The target is NirD, the small subunit of nitrite reductase from Gammaproteobacteria.

Target sequence: MNSAALHLVAVTTPWQVVCRLTDIAPDTGVCAWHKGEQVALFRLGHSEQVFAISNYDPVGGANVLSRGIVGSIGERLVVASPLYKQHYDLQTGECLEDDSVTLKVWPVRVEQGDILLG

Starting antibody Fv, numbered sequentially along each chain: VH: EVQLVESGGGLVQPGGSLRLSCAASGFDINNYAMHWVRQSPGKGLEWVARIITNNGDTRYADSVKGRFTISADTSKNTAYLQMNSLRAEDTAIYYCSRKRYDKNVYTAYWGQGTLVTVSS VL: DIQMTQSPILLSASVGDRVTITCRASQDISNLLAWYQQRTNGSPRLLIYSTSKLASGVPSRFSGSRSGTDFTLTISSLQPEDEADYYCQQRFGYPYTFGAGTKVEIK

Structure prediction before any mutation:
């Protein structure tokens, strides 16, 4: 047993498997429960690129963002809220129309078809 | 009362360094975008950098990339701009800024600014 | 970088006049444009965001509009306290660039 491996385990934040990549249709989102919060997960196309933001839309006052439309504005990958159509940057959580609003963003990765949140 | 107070400006020689601070009061900077914007007679208003405090994501203007570093310490409710390898064209008033949404009030907060002068 | 071409550079008008300031973006920026006011010795103040939405506490004589890549700030009846510099800023893509500014003077 090497001590570097034990040290890495002691330092790293536990990752939680929340679903399979195939649970998310291309260019759509699903809602997951993570650390007491609703998290909206979005899959870009048929890729392994997944984004994780708060499901709560503070502009609309409801947990709806996983049902939003994924797209792009310029070089920014976004989701459009189903309530008022404002756009949230999937990488940063910034609202493009109203930069007083910034959603929480979670670390996410895909390992062997599993989606993990940090 | 919400306030942003910039500090750390001053006179510095070319190639020198300064660290600017933006102390926030009346709100928690966690989960907000914090921006630095500078203003000079020759270039007017110029966006410099932004940090998203909840994940540390940063962006920089090309004119400062590699020389300036934006950071935040949420325990001190303060954002910072570390400025290295300063040049004469960095001479400006530096503002920190954030937008506020609270009780249906939408506005932006800017500090009063701190002057940085880069001169031999 | 997205260039914001602001005009006029200087505008001199009388109290009560309708004042129009224009910013042209070098590419499509959707509605992602803000207007700021800066009085002498003051910090910038947000007037309008998302092209046409008034920030809190901004008088209704201020309005914003868009035609394609041309954005307009209008002051319907100029007041003495409106003497200031005005700037547009695009928020479509980094870096978030500003126009060069318009100085509004009272005759």
């Amino acid at each position: 047993m090497n001590s570097a491996a034990l040290h890495l385990v002691a330092v790293t934040t536990p990752w939680q498997v929340v679903c399979r990549l195939t649970d998310i249709a291309p260019d759509t989102g699903v809602c997951a429960w993570h650390k007491g919060e609703q998290v909206a997960l979005f899959r870009l196309g048929h890729s392994e690129q997944v984004f994780a933001i708060s499901n709560y839309d503070p502009v609309g006052g409801a947990n709806v963002l996983s049902r939003g439309i994924v797209g792009s504005i310029g070089e920014r990958l976004v989701v459009a809220s189903p309530l008022y159509k404002q756009h949230y940057d999937l990488q940063t959580g910034e609202c493009l129309e109203d930069d007083s609003v910034t959603l929480k963003v979670w670390p996410v990765r895909v390992e062997q078809g599993d989606i993990l949140l940090g | 009362e919400v306030q942003l107070v910039e500090s750390g400006g001053g006179l510095v020689q070319p190639g020198g360094s300064l660290r600017l601070s933006c102390a926030a009061s009346g709100f928690d900077i966690n989960n907000y975008a914090m921006h630095w914007v500078r203003q000079s007679p020759g270039k007017g208003l110029e966006w410099v950098a932004r940090i998203i405090t909840n994940n540390g994501d940063t962006r920089y203007a090309d004119s400062v990339k590699g020389r300036f570093t934006i950071s935040a310490d949420t325990s001190k409710n303060t954002a910072y701009l570390q400025m290295n390898s300063l040049r004469a064209e960095d001479t400006a008033i530096y503002y920190c800024s954030r937008k506020r949404y609270d009780k249906n009030v939408y506005t932006a907060y800017w500090g009063q600014g701190t002057l940085v002068t880069v001169s031999s | 970088d997205i260039q914001m071409t602001q005009s006029p550079i200087l505008l001199s008008a009388s109290v009560g006049d309708r004042v129009t300031i224009t910013c042209r973006a070098s590419q499509d920026i959707s509605n992602l444009l803000a207007w700021y006011q800066q009085r002498t010795n003051g910090s910038p103040r947000l007037l309008i965001y998302s092209t046409s939405k008034l920030a809190s506490g901004v008088p209704s004589r201020f309005s914003g509009s868009r035609s394609g890549t041309d954005f307009t700030l209008t002051i319907s009846s100029l007041q003495p306290e409106d003497e200031a510099d005005y700037y547009c800023q695009q928020r479509f893509g980094y870096p978030y660039t500003f126009g060069a500014g318009t100085k509004v003077e009272i005759k």

All structures and binding outcomes here are computed predictions, with no affinity measurements behind them.

The first variant swaps heavy-chain lysine 99 to methionine and arginine 100 to serine, and predicted affinity falls. In the starting CDR-H3, Lys99 forms a salt bridge with target Asp99 and rests against target Ser100, which Arg100 only grazes. The variant cannot be placed reliably, so neither swap can be singled out.

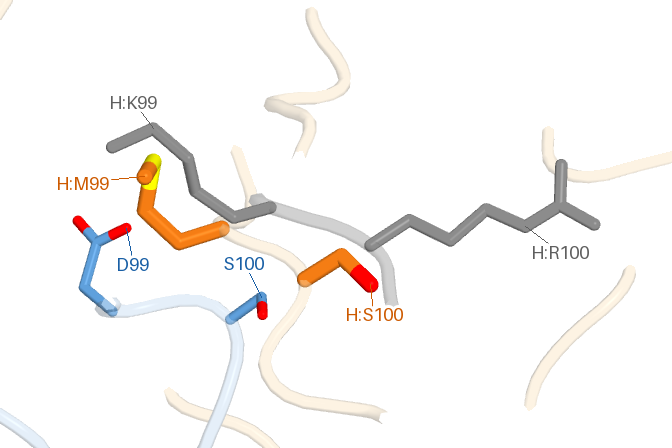
Heavy-chain lysine 99 to methionine and arginine 100 to serine, overlaid on the earlier pose, with old side chains gray, new ones orange and target Asp99 and Ser100 blue. Throughout, dashed lines are the polar contacts of just the one model drawn; a bond that most other predictions lack is treated as absent in the text.

Swapping heavy-chain tyrosine 32 to lysine, asparagine 54 to glutamine and lysine 99 to methionine is predicted to be advantageous. Lys32 in CDR-H1 and Gln54 in CDR-H2 settle against target Ser100 and Lys104, respectively, firming up glancing contacts. Met99 gives up the salt bridge but hydrogen-bonds to target Asp99 through its backbone. Heavy-chain Ala33 and Asn31 gain backbone bonds to target Asp99 and Thr102, which may outweigh some packing lost elsewhere. This becomes the current lead.

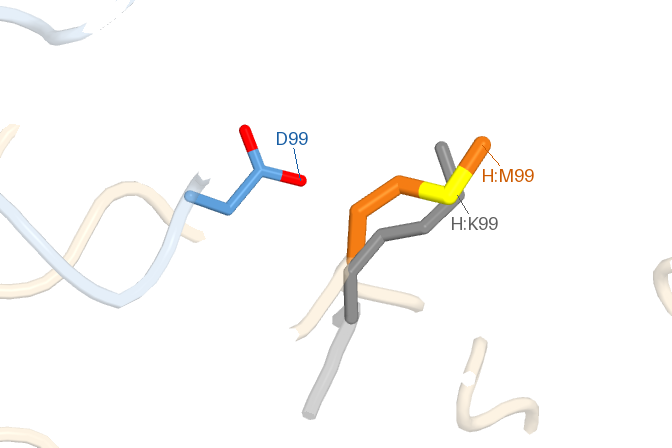
Heavy-chain lysine 99 to methionine beside target Asp99, with the old binder overlaid on the new pose.

With heavy-chain tyrosine 106 to leucine and light-chain tyrosine 96 to glutamine, the predicted effect is negative. In the current lead, Tyr106 packs against target Glu97 and bonds to its backbone, while Tyr96 in CDR-L3 packs against and bonds to target Arg76. Leucine has no hydroxyl and glutamine no ring, but without a dependable pose either explanation is tentative.

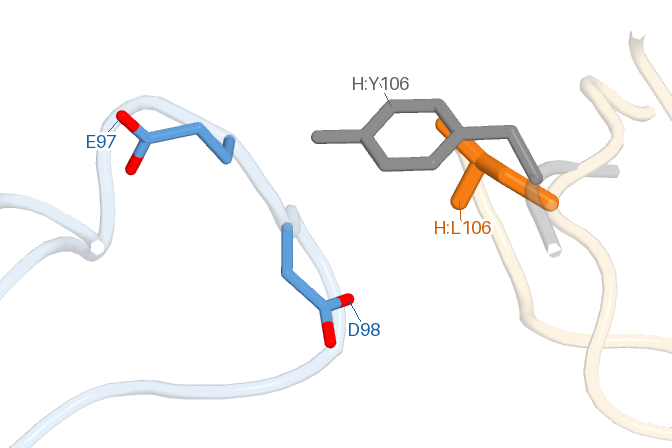
Heavy-chain tyrosine 106 to leucine near target Glu97 and Asp98, overlaid on the earlier pose.

Heavy-chain lysine 32 to glutamine and light-chain tyrosine 94 to serine come next, and predicted affinity falls sharply. Lys32 lies against target Ser100, and Tyr94 both packs against and hydrogen-bonds to target Glu94. Serine is probably too short to do the same, and glutamine removes a positive charge near an acidic loop. No convincing pose emerges.

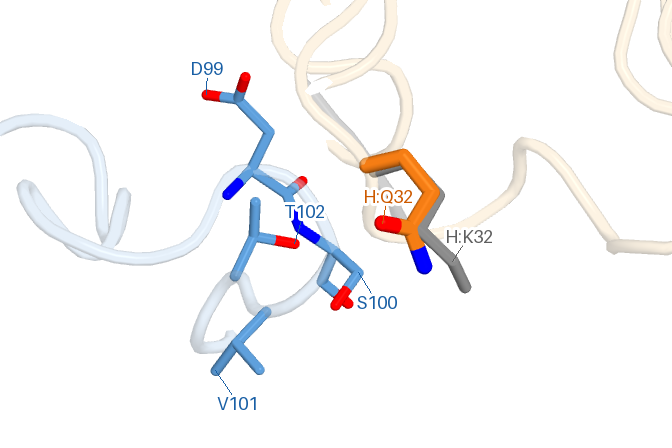
Heavy-chain lysine 32 to glutamine near target Asp99, Ser100, Val101 and Thr102, overlaid on the earlier pose.

Predicted affinity rises when heavy-chain isoleucine 52 goes to valine and methionine 99 to isoleucine. The smaller Val52 lets go of target Thr92 but stays against target Glu94 and Thr102, and Ile99 retains the backbone bonds to target Asp99. Heavy-chain neighbours gain contacts: Arg50 packs against target Glu94, Asn55 bonds to the backbone of target Thr92, and Arg98 bonds to target Ser100. The loops may be seating more closely, and both swaps carry forward.

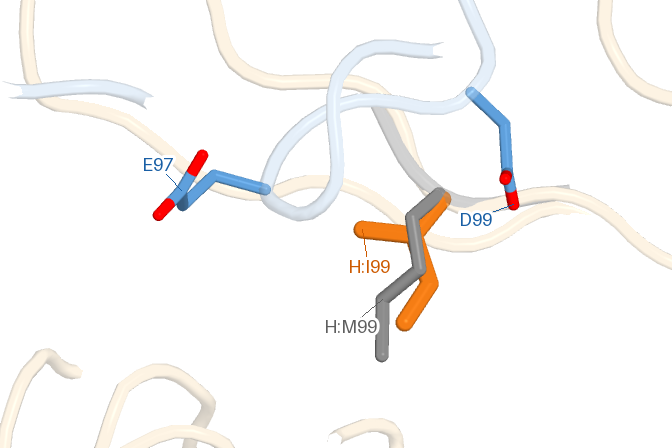
Heavy-chain methionine 99 to isoleucine beside target Glu97 and Asp99.

A variant with heavy-chain arginine 50 to aspartate, heavy-chain tyrosine 106 to serine and light-chain glycine 93 to valine is predicted to be severely damaging. Arg50 in CDR-H2 forms a salt bridge with target Glu94, which aspartate would be expected to repel. The antibody adopts a different pose, with Asp50 bonding to target Gln91 and Val93 meeting target Gln49 instead of lying near Arg76. Ser106 loses even the tyrosine's faint touch on target Glu97.

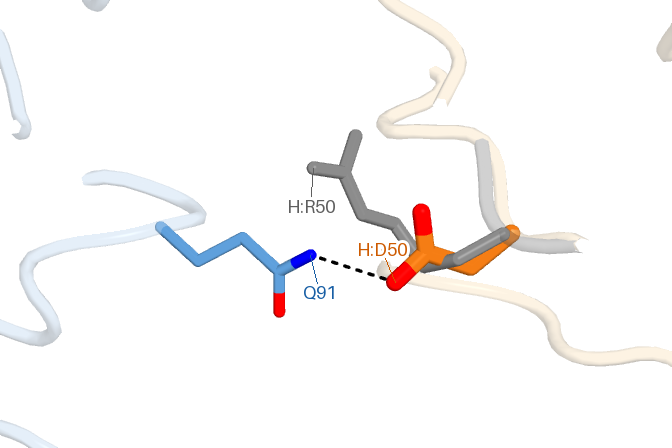
Heavy-chain arginine 50 to aspartate with target Gln91, the old binder overlaid on the new pose.

For light-chain glycine 93 to arginine and tyrosine 96 to valine, the predicted effect is strongly negative. Gly93 brushes target Arg76, so an arginine here could bring like charges together, while valine cannot reproduce the hydrogen bond from Tyr96 to that same residue. Both readings are inferences, since the variant's placement is uncertain.

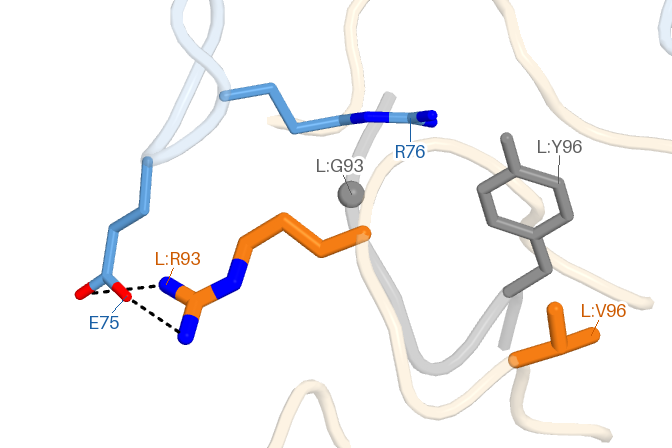
Light-chain glycine 93 to arginine and tyrosine 96 to valine near target Glu75 and Arg76.

Heavy-chain alanine 33 to valine, paired with light-chain phenylalanine 92 to tyrosine, raises predicted affinity. Val33 keeps alanine's packing and backbone bond with target Asp99. In CDR-L3, Tyr92 preserves the packing against target Ile73 and Gly74 and the backbone bond to target Arg76, and adds a hydrogen bond to the backbone of Gly74. The new hydroxyl plausibly helps, although valine may contribute too. Both enter the current lead.

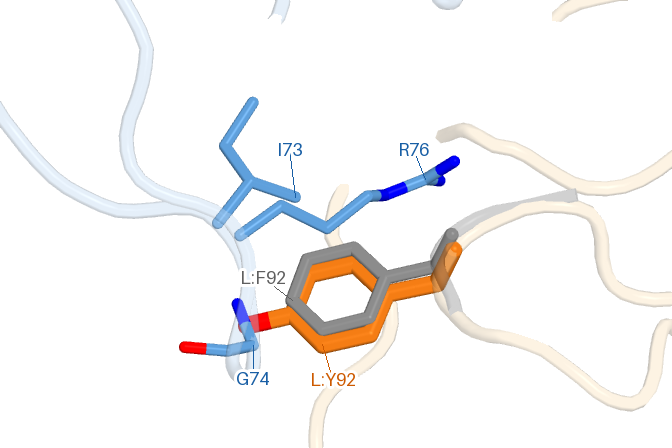
Light-chain phenylalanine 92 to tyrosine beside target Ile73, Gly74 and Arg76.

Swapping heavy-chain arginine 100 to asparagine and light-chain arginine 91 to leucine lowers predicted affinity steeply. Arg100 rests on target Ser100, while Arg91 links separate stretches of the target, bonding to Arg76 through its backbone and forming a salt bridge with Asp99. Neither replacement holds a lasting contact. Losing that charge pair is a likely cause, though it is not tested alone.

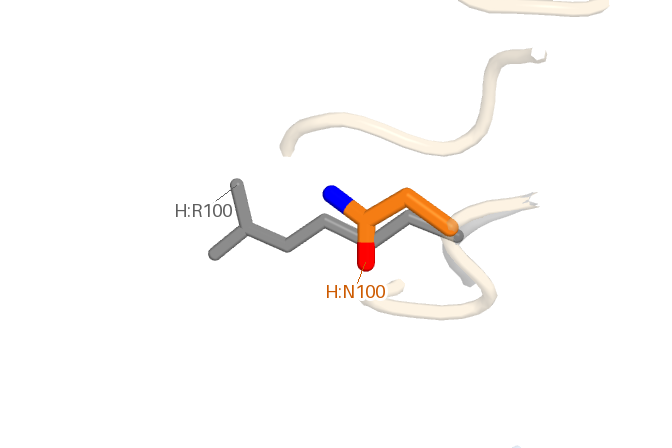
Heavy-chain arginine 100 to asparagine, with the old binder overlaid on the new pose and no target residue close enough to draw.

Heavy-chain isoleucine 99 to methionine, arginine 100 to serine and threonine 107 to lysine are together predicted to be tolerated, with no clear gain. Met99 makes the same backbone bonds to target Asp99, Ser100 only skims target Asp98 and Ser100, and position 107 has no stable contact either way. The packing of Arg100 thus looks dispensable here. The current lead stays.

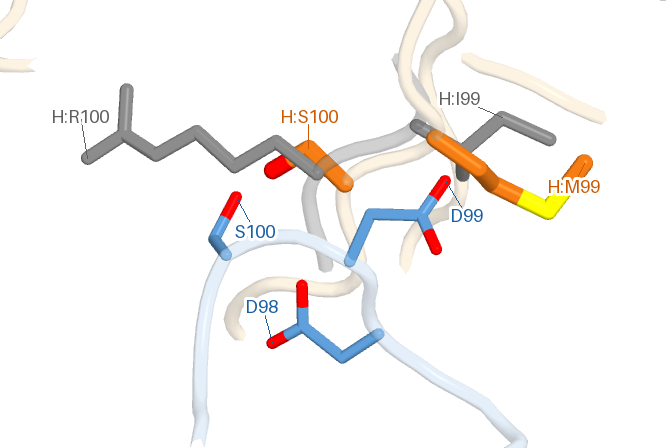
Heavy-chain isoleucine 99 to methionine and arginine 100 to serine near target Asp98, Asp99 and Ser100.

With heavy-chain arginine 100 to tyrosine and light-chain tyrosine 94 to glutamine, predicted affinity drops a long way. The swaps remove the arginine lying on target Ser100 and the ring that packs against and bonds to target Glu94, and no trustworthy pose results. This second loss involving Tyr94 suggests its ring matters, though a bulky Tyr100 could also interfere.

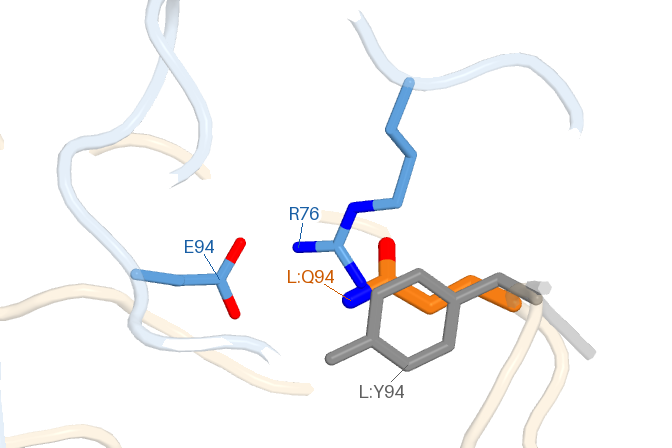
Light-chain tyrosine 94 to glutamine near target Arg76 and Glu94.

Light-chain tyrosine 49 to leucine and glycine 93 to threonine are predicted to be damaging as a pair. Tyr49, a framework residue, bonds to the backbone of target Leu96 and packs against target Glu97. Leucine loses the bond and hardly reaches Glu97, which may explain the decline. Thr93 merely brushes target Glu75 and Arg76, much as glycine brushes Arg76.

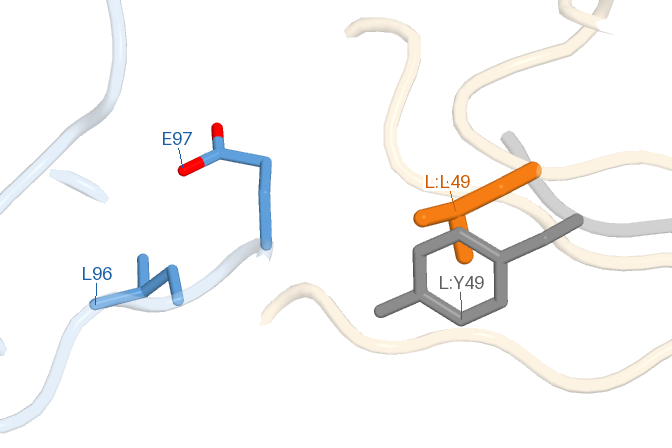
Light-chain tyrosine 49 to leucine beside target Leu96 and Glu97.

The predicted effect of heavy-chain aspartate 57 to asparagine, tyrosine 101 to leucine and lysine 103 to arginine is positive. Asn57 still packs against target Thr92, Leu101 keeps its packing and backbone bond with target Asp98, and position 103 remains without a settled contact. Heavy-chain Val33 now also meets target Glu94. These contacts explain little, though shedding a negative charge may suit this acidic surface. The variant becomes the current lead.

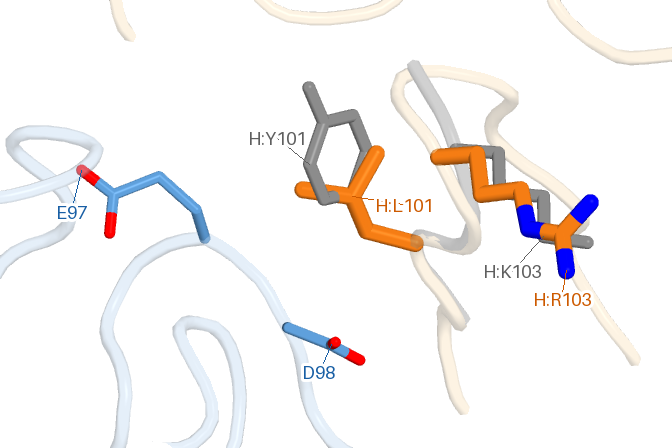
Heavy-chain tyrosine 101 to leucine and lysine 103 to arginine near target Glu97 and Asp98.

Swapping heavy-chain asparagine 31 to aspartate, heavy-chain arginine 100 to serine and light-chain glycine 93 to serine leaves predicted affinity about level. Asp31 keeps the backbone bond to target Thr102, and both serines touch the target only lightly. Heavy-chain Gln54 trades a bond to the backbone of target Lys104 for one to that of Thr102, and heavy-chain Val33 slips off target Glu94. None of the swaps is kept.

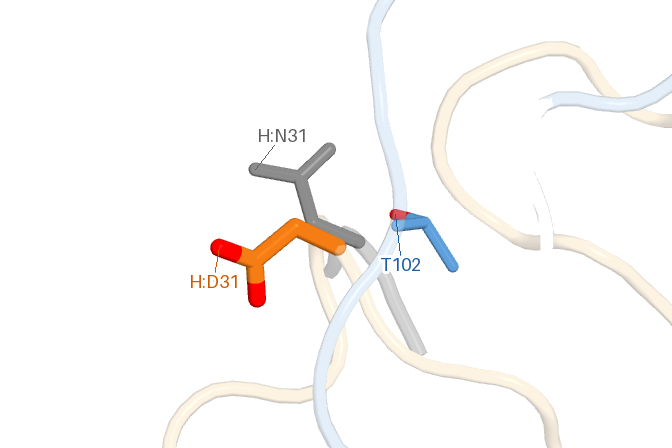
Heavy-chain asparagine 31 to aspartate beside target Thr102.

Heavy-chain asparagine 31 to aspartate with light-chain serine 52 to threonine is predicted to be neutral. The bond from position 31 to target Thr102 persists, presumably because it uses the binder's backbone, and heavy-chain Gln54 again bonds to the Thr102 backbone. Position 52 in CDR-L2 has no consistent contact with either side chain. The current lead is unchanged.

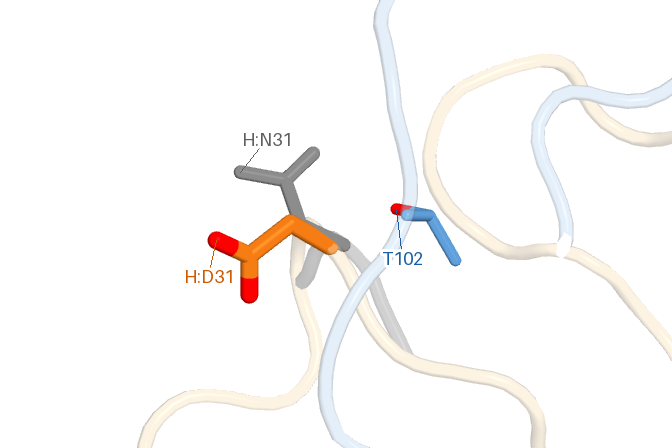
Heavy-chain asparagine 31 to aspartate shown with target Thr102.

The best design, with a confidently modelled interface and far higher predicted affinity than the start, carries heavy-chain Lys32, Val33, Val52, Gln54, Asn57, Ile99, Leu101 and Arg103, plus light-chain Tyr92.

Final sequence: VH: EVQLVESGGGLVQPGGSLRLSCAASGFDINNKVMHWVRQSPGKGLEWVARIVTQNGNTRYADSVKGRFTISADTSKNTAYLQMNSLRAEDTAIYYCSRIRLDRNVYTAYWGQGTLVTVSS VL: DIQMTQSPILLSASVGDRVTITCRASQDISNLLAWYQQRTNGSPRLLIYSTSKLASGVPSRFSGSRSGTDFTLTISSLQPEDEADYYCQQRYGYPYTFGAGTKVEIK

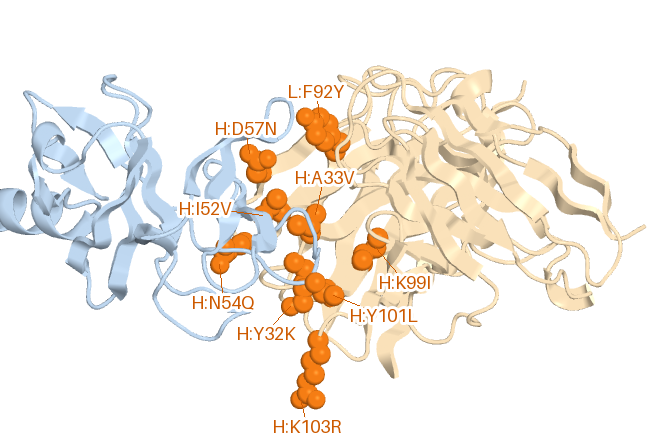
The final complex, with the target pale blue, the binder pale orange and side chains that differ from the start as orange spheres.

The predictions favor a binder that grips the acidic target loop from Glu94 to Asp99 along with nearby Arg76. Heavy-chain Arg50 and light-chain Arg91 supply positive partners for target Glu94 and Asp99. Light-chain tyrosines 49, 92, 94 and 96 offer rings for packing, mostly paired with hydrogen bonds, at target Glu97, Gly74, Glu94 and Arg76, respectively. Aliphatic side chains suit heavy-chain 33, 52, 99 and 101, where all but position 52 also bond through the backbone, and glutamine at heavy-chain 54 reaches target Thr102 and Lys104. Heavy-chain 31 accepts aspartate, and heavy-chain 100 and light-chain 93 accept serine. Although every swap was tested in combination, the predictions argue against removing the salt-bridging arginines, replacing those tyrosines with non-aromatic residues, or putting anything larger than serine at light-chain 93.